The binder, an antibody Fv, covers a patch of ribonuclease T1 where the polar end of a helix runs into a glycine-rich loop. Beside it, a lysine, a proline and a tyrosine offer further surface for packing.

Target sequence: MQFTALFLSLVAVASAAPTELLSRDATTCGTVYYSASQVDSASQAACQYVQNGGTAGGSTYPHKYNNYEGFDFPVNGPYYEFPIKSGGAYTGGSPGADRVVINGNCDEAGVITHRGASGNNFVGCSGTS

Starting design: VH: QVQLQESGPGLVAPSQSLSITCTVSGFSLTNFNVNWVRQPPGKGLEWLGMIKTDGSTKYNSALKSRLSISKDNSKSQVFLKMNSLHTDDTARYYCARNFVYSLRYWGQGTTVTVSS VL: DIVLTQSPASLSASVGETVTITCRASGNVDEHFAWYQQKQGKSPQLLVYYAAYLLDGVPSRFSGSGSGTQYSLKINSLQPDDFGSYYCQHSRDQIFTFGGGTKLEIK

This is the structural model for those sequences.
């Protein structure tokens, strides 16, 4: 084979390879995909409630997440869980199975889900272990 | 940089009204609640009230009848008005921003003296 | 309304000593407690939030603890910079309540 693959192009091109963090922040919970912007949107909504001492609608979210499951989050607590939904930021109602986790400084800790977990336990969505 | 700065009249006569402005920078008033706290000379801190992102308010129940908090989001300003001043309203007045059930960011405060 | 009783009102201690300041709520409250330091002529500065979490940059010789109606701030191995006034604070239903304060003076 030859350097025609240099179809370079390829090269040249791919070199503009995304330096964006969006693909790194995207996640899948069971079979449900969330883009990086969906994760960021949910985390920002959670941050507003945590910082201002409120909850979404008549819900209990966000609230403290104790990490009994022992996830290895890259940031320190306290942690808060908040629903993530495909249709836009959670404003109350049914929380569904999926959660973003942030800390008190609003750093993103991870994404967790009841999908594939027993009872009310959580497992990590892709990228959270 | 989150910053808050109070501006007030300094000296006010009894029975008149107090007006203080808190000018904020480094955050939007559409995203964070802002509080007013006062401290009489040599005494402790007293929370006065809060204005929320949506413009609704909460007040210290003991002072509610004399207090009004408002804001102008576009000017990044929060306003405190207190009516029917007494000499025991002499204090340093602070504005402060919410942070996780607490007040992390404070202005340096402005002293108001109520004197006949 | 919840009333916070902070004690002691004043405290004298030497550099190197360990001191504890307490705050008692008039009824059962959650862990939405905070502790502030205030130096003469300065604004209050947050040290501890959510009962036990230190704000970034606060020395590890400070620690908060408590639950229910009893909360404490402990300062290990006092330094000259630690002298000043301390306040506890609770928040419930977006209402804030402060304790009466503790003046910590050098002995």

The structures and binding effects described here may be plausible, but they are computed, not measured. Binder residues carry H: or L: for the heavy or light chain, and target residues have no prefix. Numbering runs sequentially along each chain. Every variant is made from the working design, initially the starting sequence, and replaces it only if predicted to bind more strongly.

## Variant 1: H:Asn31 and H:Phe99

With H:asparagine 31 to glutamine and H:phenylalanine 99 to glutamine, predicted binding is weaker. H:Gln31 keeps the backbone hydrogen bond to Asn52 but leaves Gln48. H:Gln99 only grazes Gln51, where the ring lay against both Gln51 and Gly104, and H:Arg97 loses its hydrogen bond to Gln51. Reduced packing is a likely cause, though the mutations cannot be judged separately.

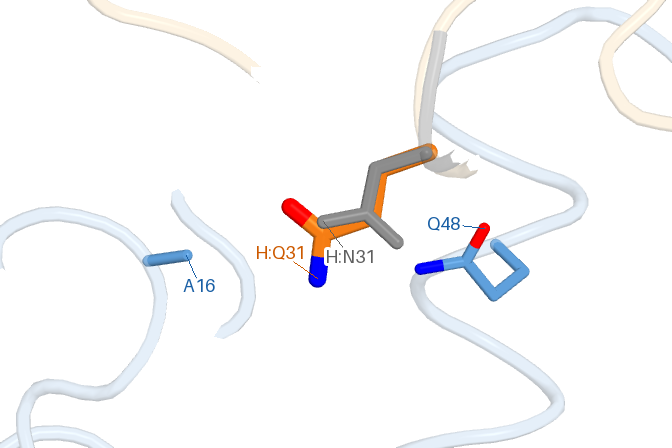
H:asparagine 31 to glutamine near Ala16 and Gln48, with the old side chain gray, the new one orange and target residues blue. Throughout, dashed lines are the polar contacts of just the one model drawn; the description keeps to bonds found in a majority of the models.

## Variant 2: H:Val100

Mutating H:valine 100 to tyrosine is predicted to destabilize the complex. Valine, in CDR-H3, touches Gly104 and pairs its backbone with that of Gln51. Tyrosine keeps these contacts, reaches Val50 and Tyr80, and hydrogen-bonds to the Gly53 and Gly104 backbones. However, H:Arg97 loses Gln51, L:Tyr49 loses Pro78 and L:Tyr50 loses Tyr80, suggesting that the ring displaces its neighbors.

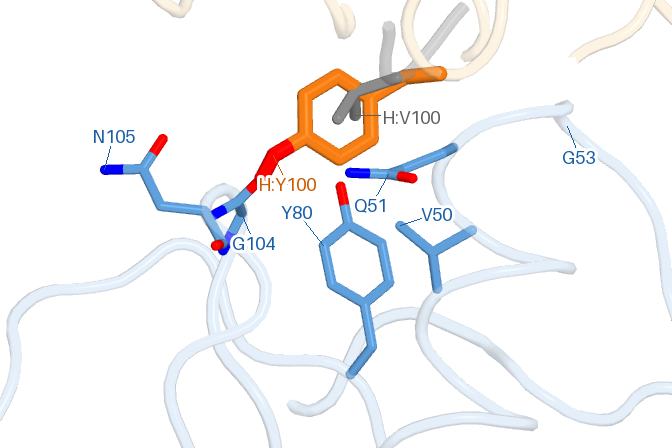
H:valine 100 to tyrosine among Val50, Gln51, Gly53, Tyr80 and Gly104.

## Variant 3: H:Phe32

The mutation H:phenylalanine 32 to aspartate is predicted to be harmful. The CDR-H1 ring rests on Gln51, whereas the short, charged aspartate scarcely reaches Gln51 or Asn52. New hydrogen bonds from the H:Phe99 backbone to Gln51 and from L:Asp56 to Asn105 apparently cannot replace that cover.

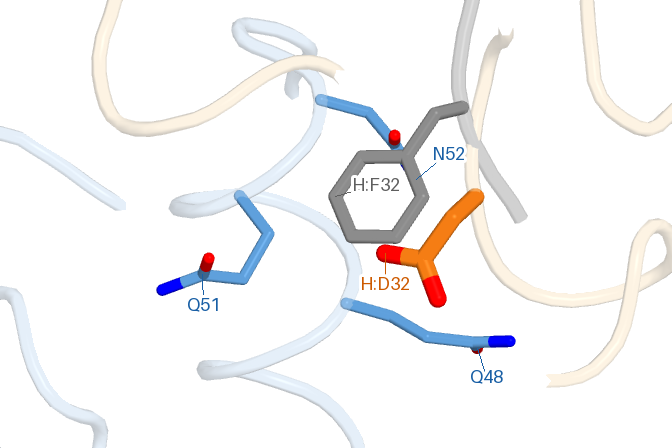
H:phenylalanine 32 to aspartate beside Gln48, Gln51 and Asn52.

## Variant 4: H:Asn98 and L:Glu31

Predicted binding is much weaker with H:asparagine 98 to glutamate and L:glutamate 31 to leucine. Originally H:Asn98 lies against Asn52 and L:Glu31 brushes Lys64, but the variant cannot be placed reliably. Burying a charge near Asn52 or removing one that complements Lys64 could each contribute.

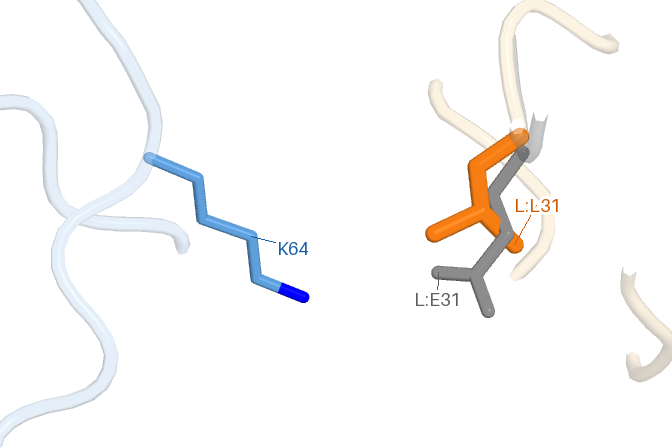
L:glutamate 31 to leucine near Lys64.

## Variant 5: L:Tyr53

Changing L:tyrosine 53 to tryptophan leaves predicted binding about the same. Either ring in this CDR-L2 position lies on Gly77 and Pro78, so the extra bulk finds no new partner.

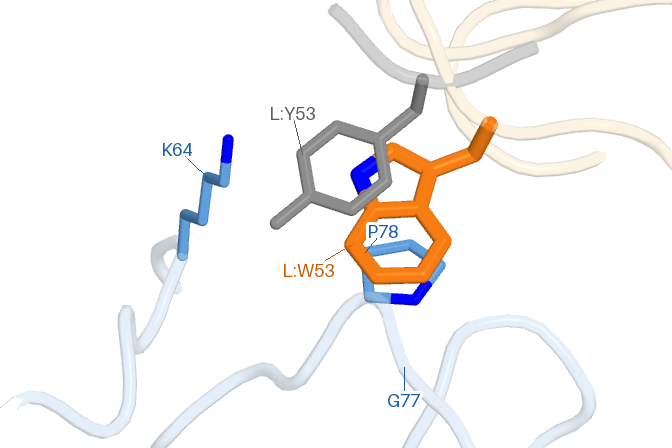
L:tyrosine 53 to tryptophan with Lys64, Gly77 and Pro78.

## Variant 6: H:Asn33

With H:asparagine 33 to threonine, predicted binding is weaker. The backbone hydrogen bond to Asn52 survives, while the side chain trades packing against Asn52 for a hydrogen bond to it. L:Gln94 also gains a bond to the Gly53 backbone. Asparagine's close fit may be worth more than these added bonds.

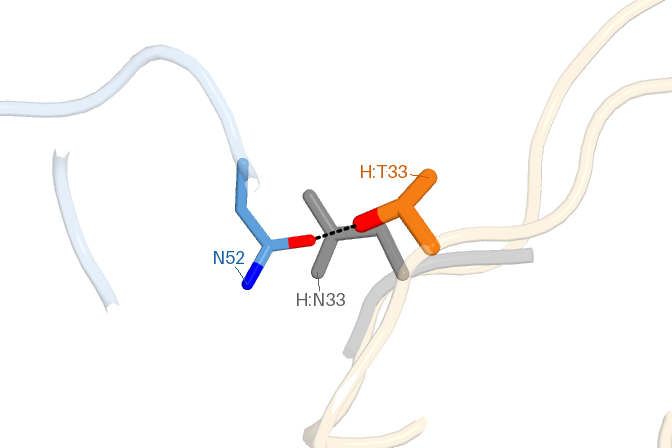
H:asparagine 33 to threonine next to Asn52.

## Variant 7: L:Gln94

The mutation L:glutamine 94 to glycine is predicted to destabilize the complex greatly. The CDR-L3 glutamine hydrogen-bonds to the Asn52 backbone, and no dependable arrangement emerges for the variant. Glycine cannot supply that side-chain bond and may also loosen the loop.

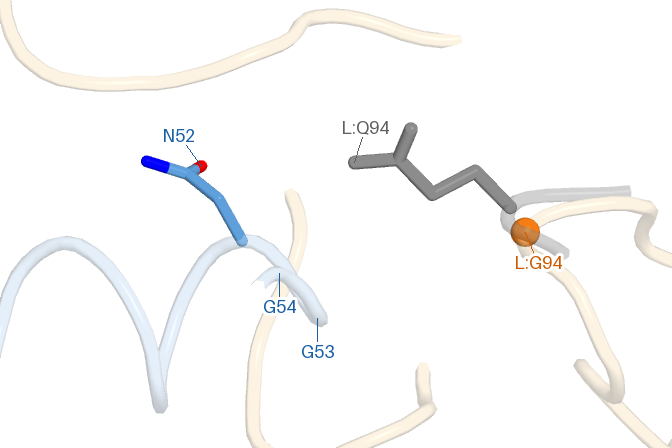
L:glutamine 94 to glycine near Asn52, Gly53 and Gly54.

## Variant 8: L:Tyr53

Mutating L:tyrosine 53 to threonine is predicted to be harmless, though no gain. Threonine keeps Pro78 and gives up Gly77, while the H:Phe99 and Gln51 backbones form a hydrogen bond. Taken with tryptophan, this suggests a position tolerant of different sizes.

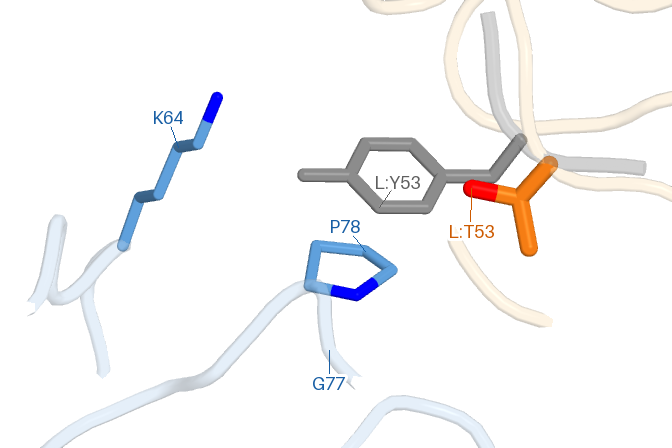
L:tyrosine 53 to threonine with Lys64, Gly77 and Pro78.

## Variant 9: H:Val100

Predicted binding is essentially unchanged by H:valine 100 to alanine. Alanine loses Gly104 but retains the backbone pairing with Gln51, and L:Tyr50 picks up Pro78. The main chain seems to matter most here, provided the side chain is modest in size.

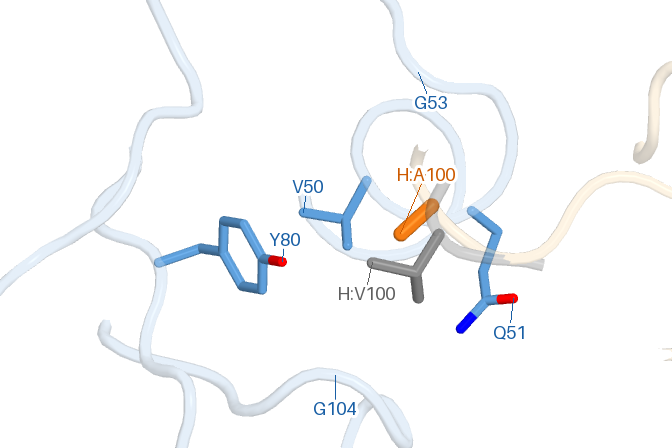
H:valine 100 to alanine among Val50, Gln51, Gly53, Tyr80 and Gly104.

## Variant 10: L:Tyr49

Changing L:tyrosine 49 to histidine is predicted to be very harmful. This framework tyrosine lies against Pro78, a commonly favorable pairing of rings. The smaller, more polar histidine may cover proline poorly, but the variant's placement is too uncertain to tell.

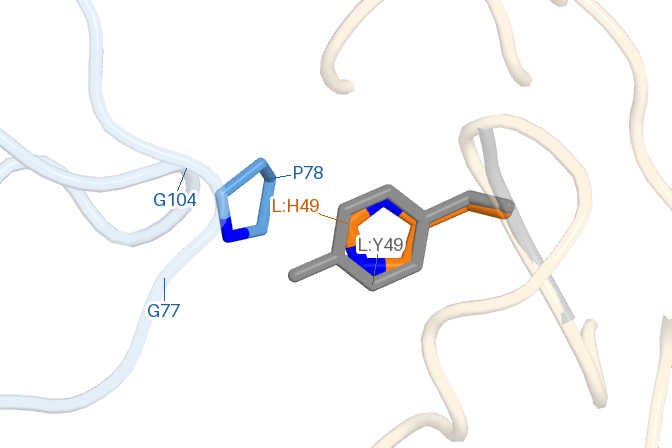
L:tyrosine 49 to histidine near Gly77, Pro78 and Gly104.

## Variant 11: H:Arg97 and H:Phe99

Together, H:arginine 97 to tyrosine and H:phenylalanine 99 to tyrosine make predicted binding far weaker. Arginine hydrogen-bonds to Gln51, and phenylalanine covers Gln51 and Gly104. The tyrosines may disturb how CDR-H3 fits around Gln51, although the variant yields no trustworthy structure and neither mutation can be singled out.

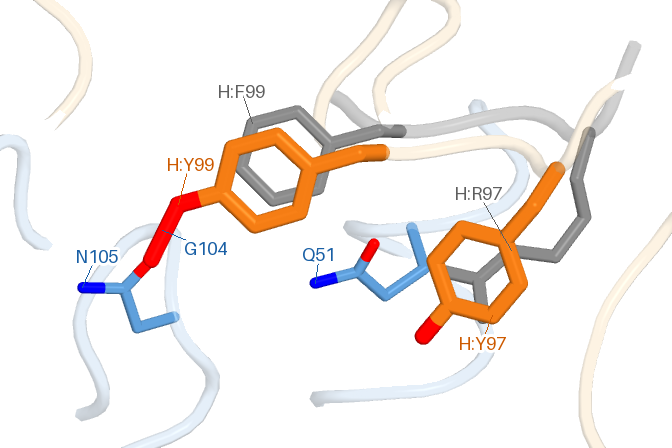
H:arginine 97 to tyrosine and H:phenylalanine 99 to tyrosine with Gln51, Gly104 and Asn105.

## Variant 12: H:Asn33

The mutation H:asparagine 33 to glycine is predicted to destabilize the complex severely. Asparagine holds Asn52 by packing and a backbone hydrogen bond, while the glycine variant has no clear binding position. As with threonine, lost packing is a plausible cause, perhaps compounded here by flexibility.

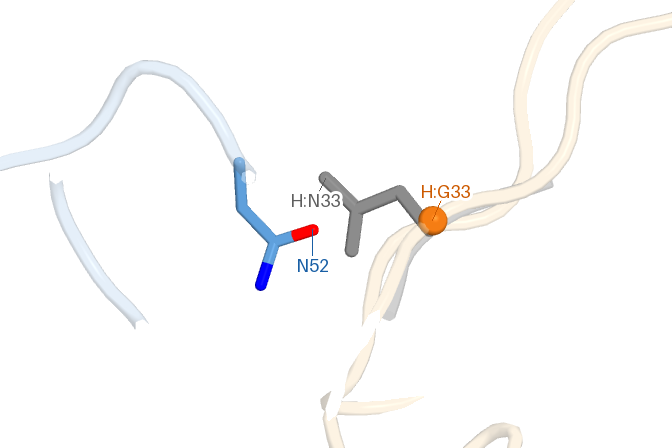
H:asparagine 33 to glycine next to Asn52.

## Variant 13: H:Asn31

Mutating H:asparagine 31 to glycine is predicted to be neutral. Contact with Gln48 disappears, but the backbone still bonds to Asn52. Gln48 therefore looks dispensable, which hints that the H:Phe99 mutation may be the costlier part of variant 1.

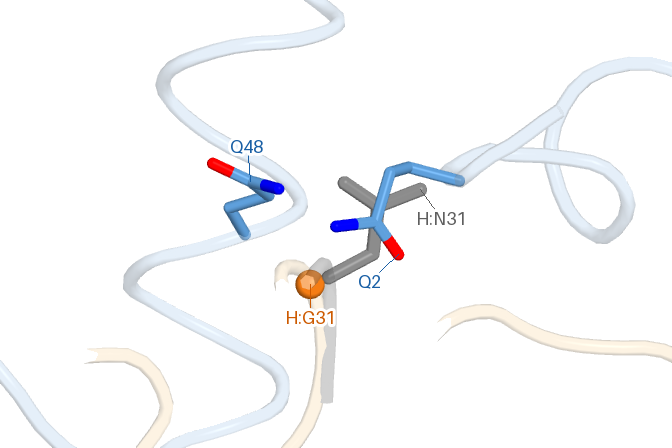
H:asparagine 31 to glycine with Gln2 and Gln48.

## Variant 14: L:His32 and L:Ala52

With L:histidine 32 to lysine and L:alanine 52 to serine, predicted binding is stronger, and both enter the working design. Neither position touches the target consistently, before or after. Elsewhere, L:Tyr50 gains Pro78, L:Gln94 bonds to the Gly53 backbone and H:Asn98 loses its packing against Asn52. The effect may be indirect, but the contacts do not reveal its cause or which mutation matters.

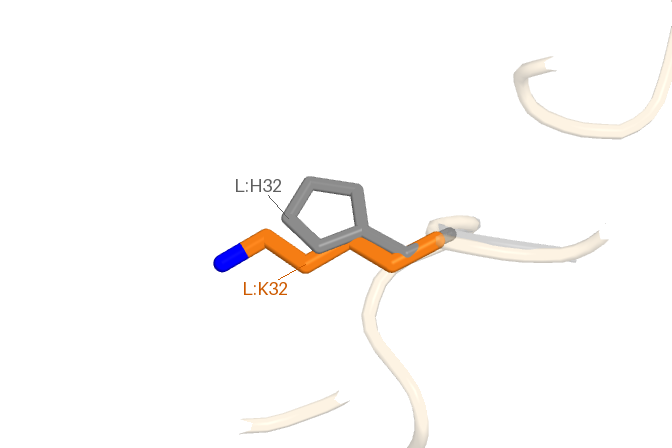
L:histidine 32 to lysine, with no target residue close enough to draw.

## Variant 15: H:Phe32

Changing H:phenylalanine 32 to tyrosine makes little difference to predicted binding, so phenylalanine stays. Both rings rest on Gln51. Set against aspartate, this suggests that the aromatic face matters and the hydroxyl adds little.

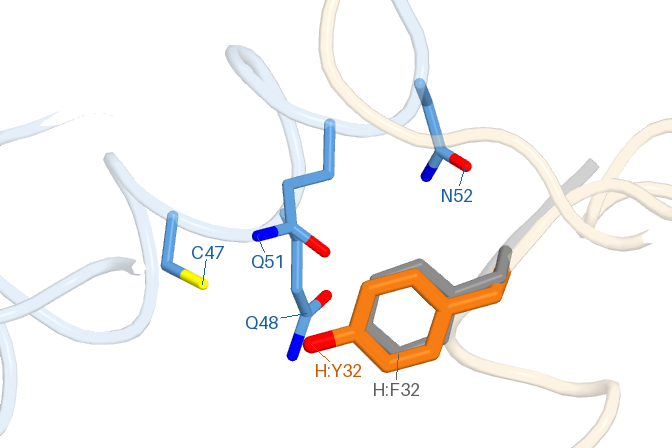
H:phenylalanine 32 to tyrosine beside Cys47, Gln48, Gln51 and Asn52.

## Variant 16: H:Asn31

The mutation H:asparagine 31 to serine is predicted to be helpful and is carried forward. In the working design, asparagine now touches and hydrogen-bonds to Gln48 while its backbone bonds to Asn52, and serine does the same. H:Phe99 gains contact with Asn105, and H:Asn33 loses a bond to the Asn52 backbone. These shifts do not clearly explain the gain.

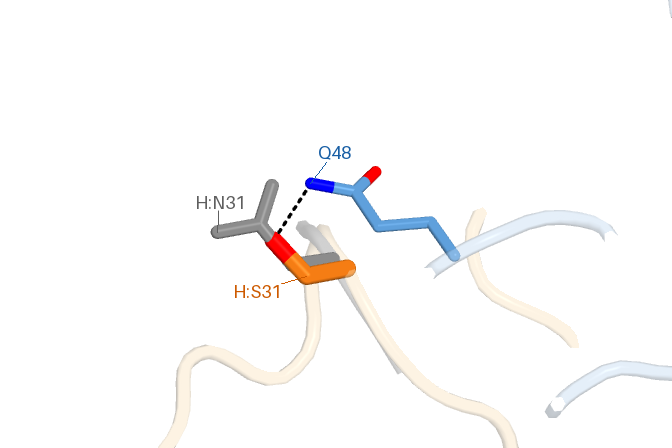
H:asparagine 31 to serine next to Gln48.

## Variant 17: L:Tyr50

Mutating L:tyrosine 50 to glutamine is predicted to stabilize the complex, and it joins the working design. Glutamine keeps the ring's contacts with Lys64 and Pro78 and adds packing and a hydrogen bond with Tyr80, which its flexible amide may reach more easily. H:Asn33 and H:Asn98 gain bonds to the Asn52 backbone, and H:Asn98 lies against that residue again, while H:Ser31 and H:Phe32 let go of Gln48.

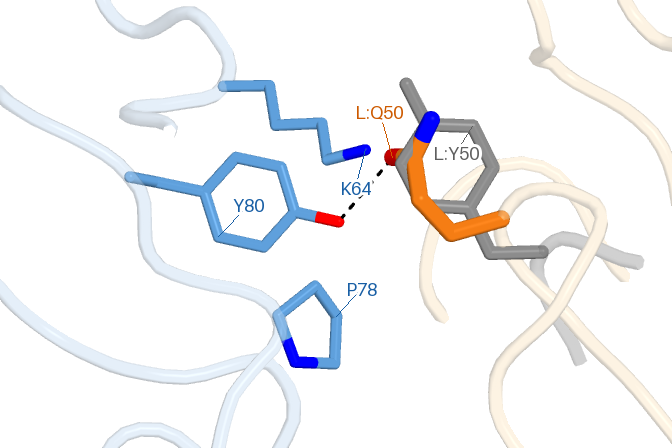
L:tyrosine 50 to glutamine with Lys64, Pro78 and Tyr80.

## The resulting design

The best design is variant 17, which combines H:Ser31, L:Lys32, L:Gln50 and L:Ser52. Its predicted binding is far stronger than that of the starting design, and its interface is modelled with confidence.

Final design: VH: QVQLQESGPGLVAPSQSLSITCTVSGFSLTSFNVNWVRQPPGKGLEWLGMIKTDGSTKYNSALKSRLSISKDNSKSQVFLKMNSLHTDDTARYYCARNFVYSLRYWGQGTTVTVSS VL: DIVLTQSPASLSASVGETVTITCRASGNVDEKFAWYQQKQGKSPQLLVYQASYLLDGVPSRFSGSGSGTQYSLKINSLQPDDFGSYYCQHSRDQIFTFGGGTKLEIK

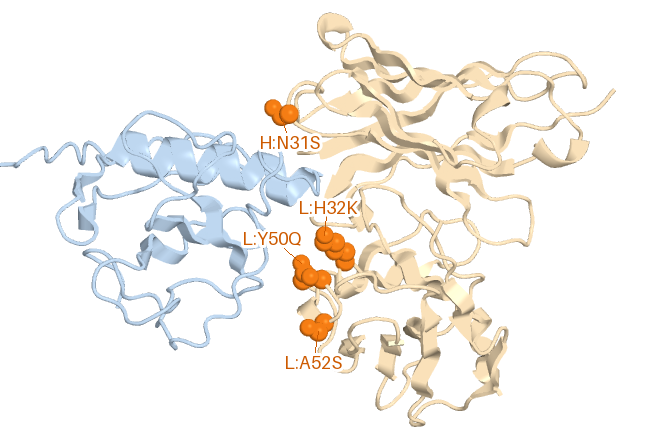
The whole final complex, with the target pale blue, the binder pale orange and side chains that differ from the start as orange spheres.

## What the target wants

The predictions favor a binder that encloses Gln51 and Asn52 at the helix end. Around Gln51, they favor an aromatic ring at H:32 and a small side chain such as valine or alanine at H:100, whose backbone supplies the hydrogen bond. Around Asn52, they favor the amides of H:Asn33 and L:Gln94. H:Arg97, H:Asn98 and H:Phe99 also look worth keeping, though each is tested only alongside another mutation. Serine does best among the residues tried at H:31, where contact with Gln48 appears optional.

On the neighboring surface, the predictions favor L:Tyr49 against Pro78 and a glutamine at L:50 reaching Tyr80, while L:53 accepts varied sizes. L:Glu31 forms a salt bridge with Lys64 in the final model, and L:Lys32 and L:Ser52 are favored as a pair despite lacking steady target contact.

The predictions argue against glycine at H:33 or L:94, threonine at H:33, aspartate at H:32, histidine at L:49 and tyrosine at H:100. Added hydrogen bonds are a poor guide on their own, since several variants gain them while losing existing packing and are predicted to bind more weakly.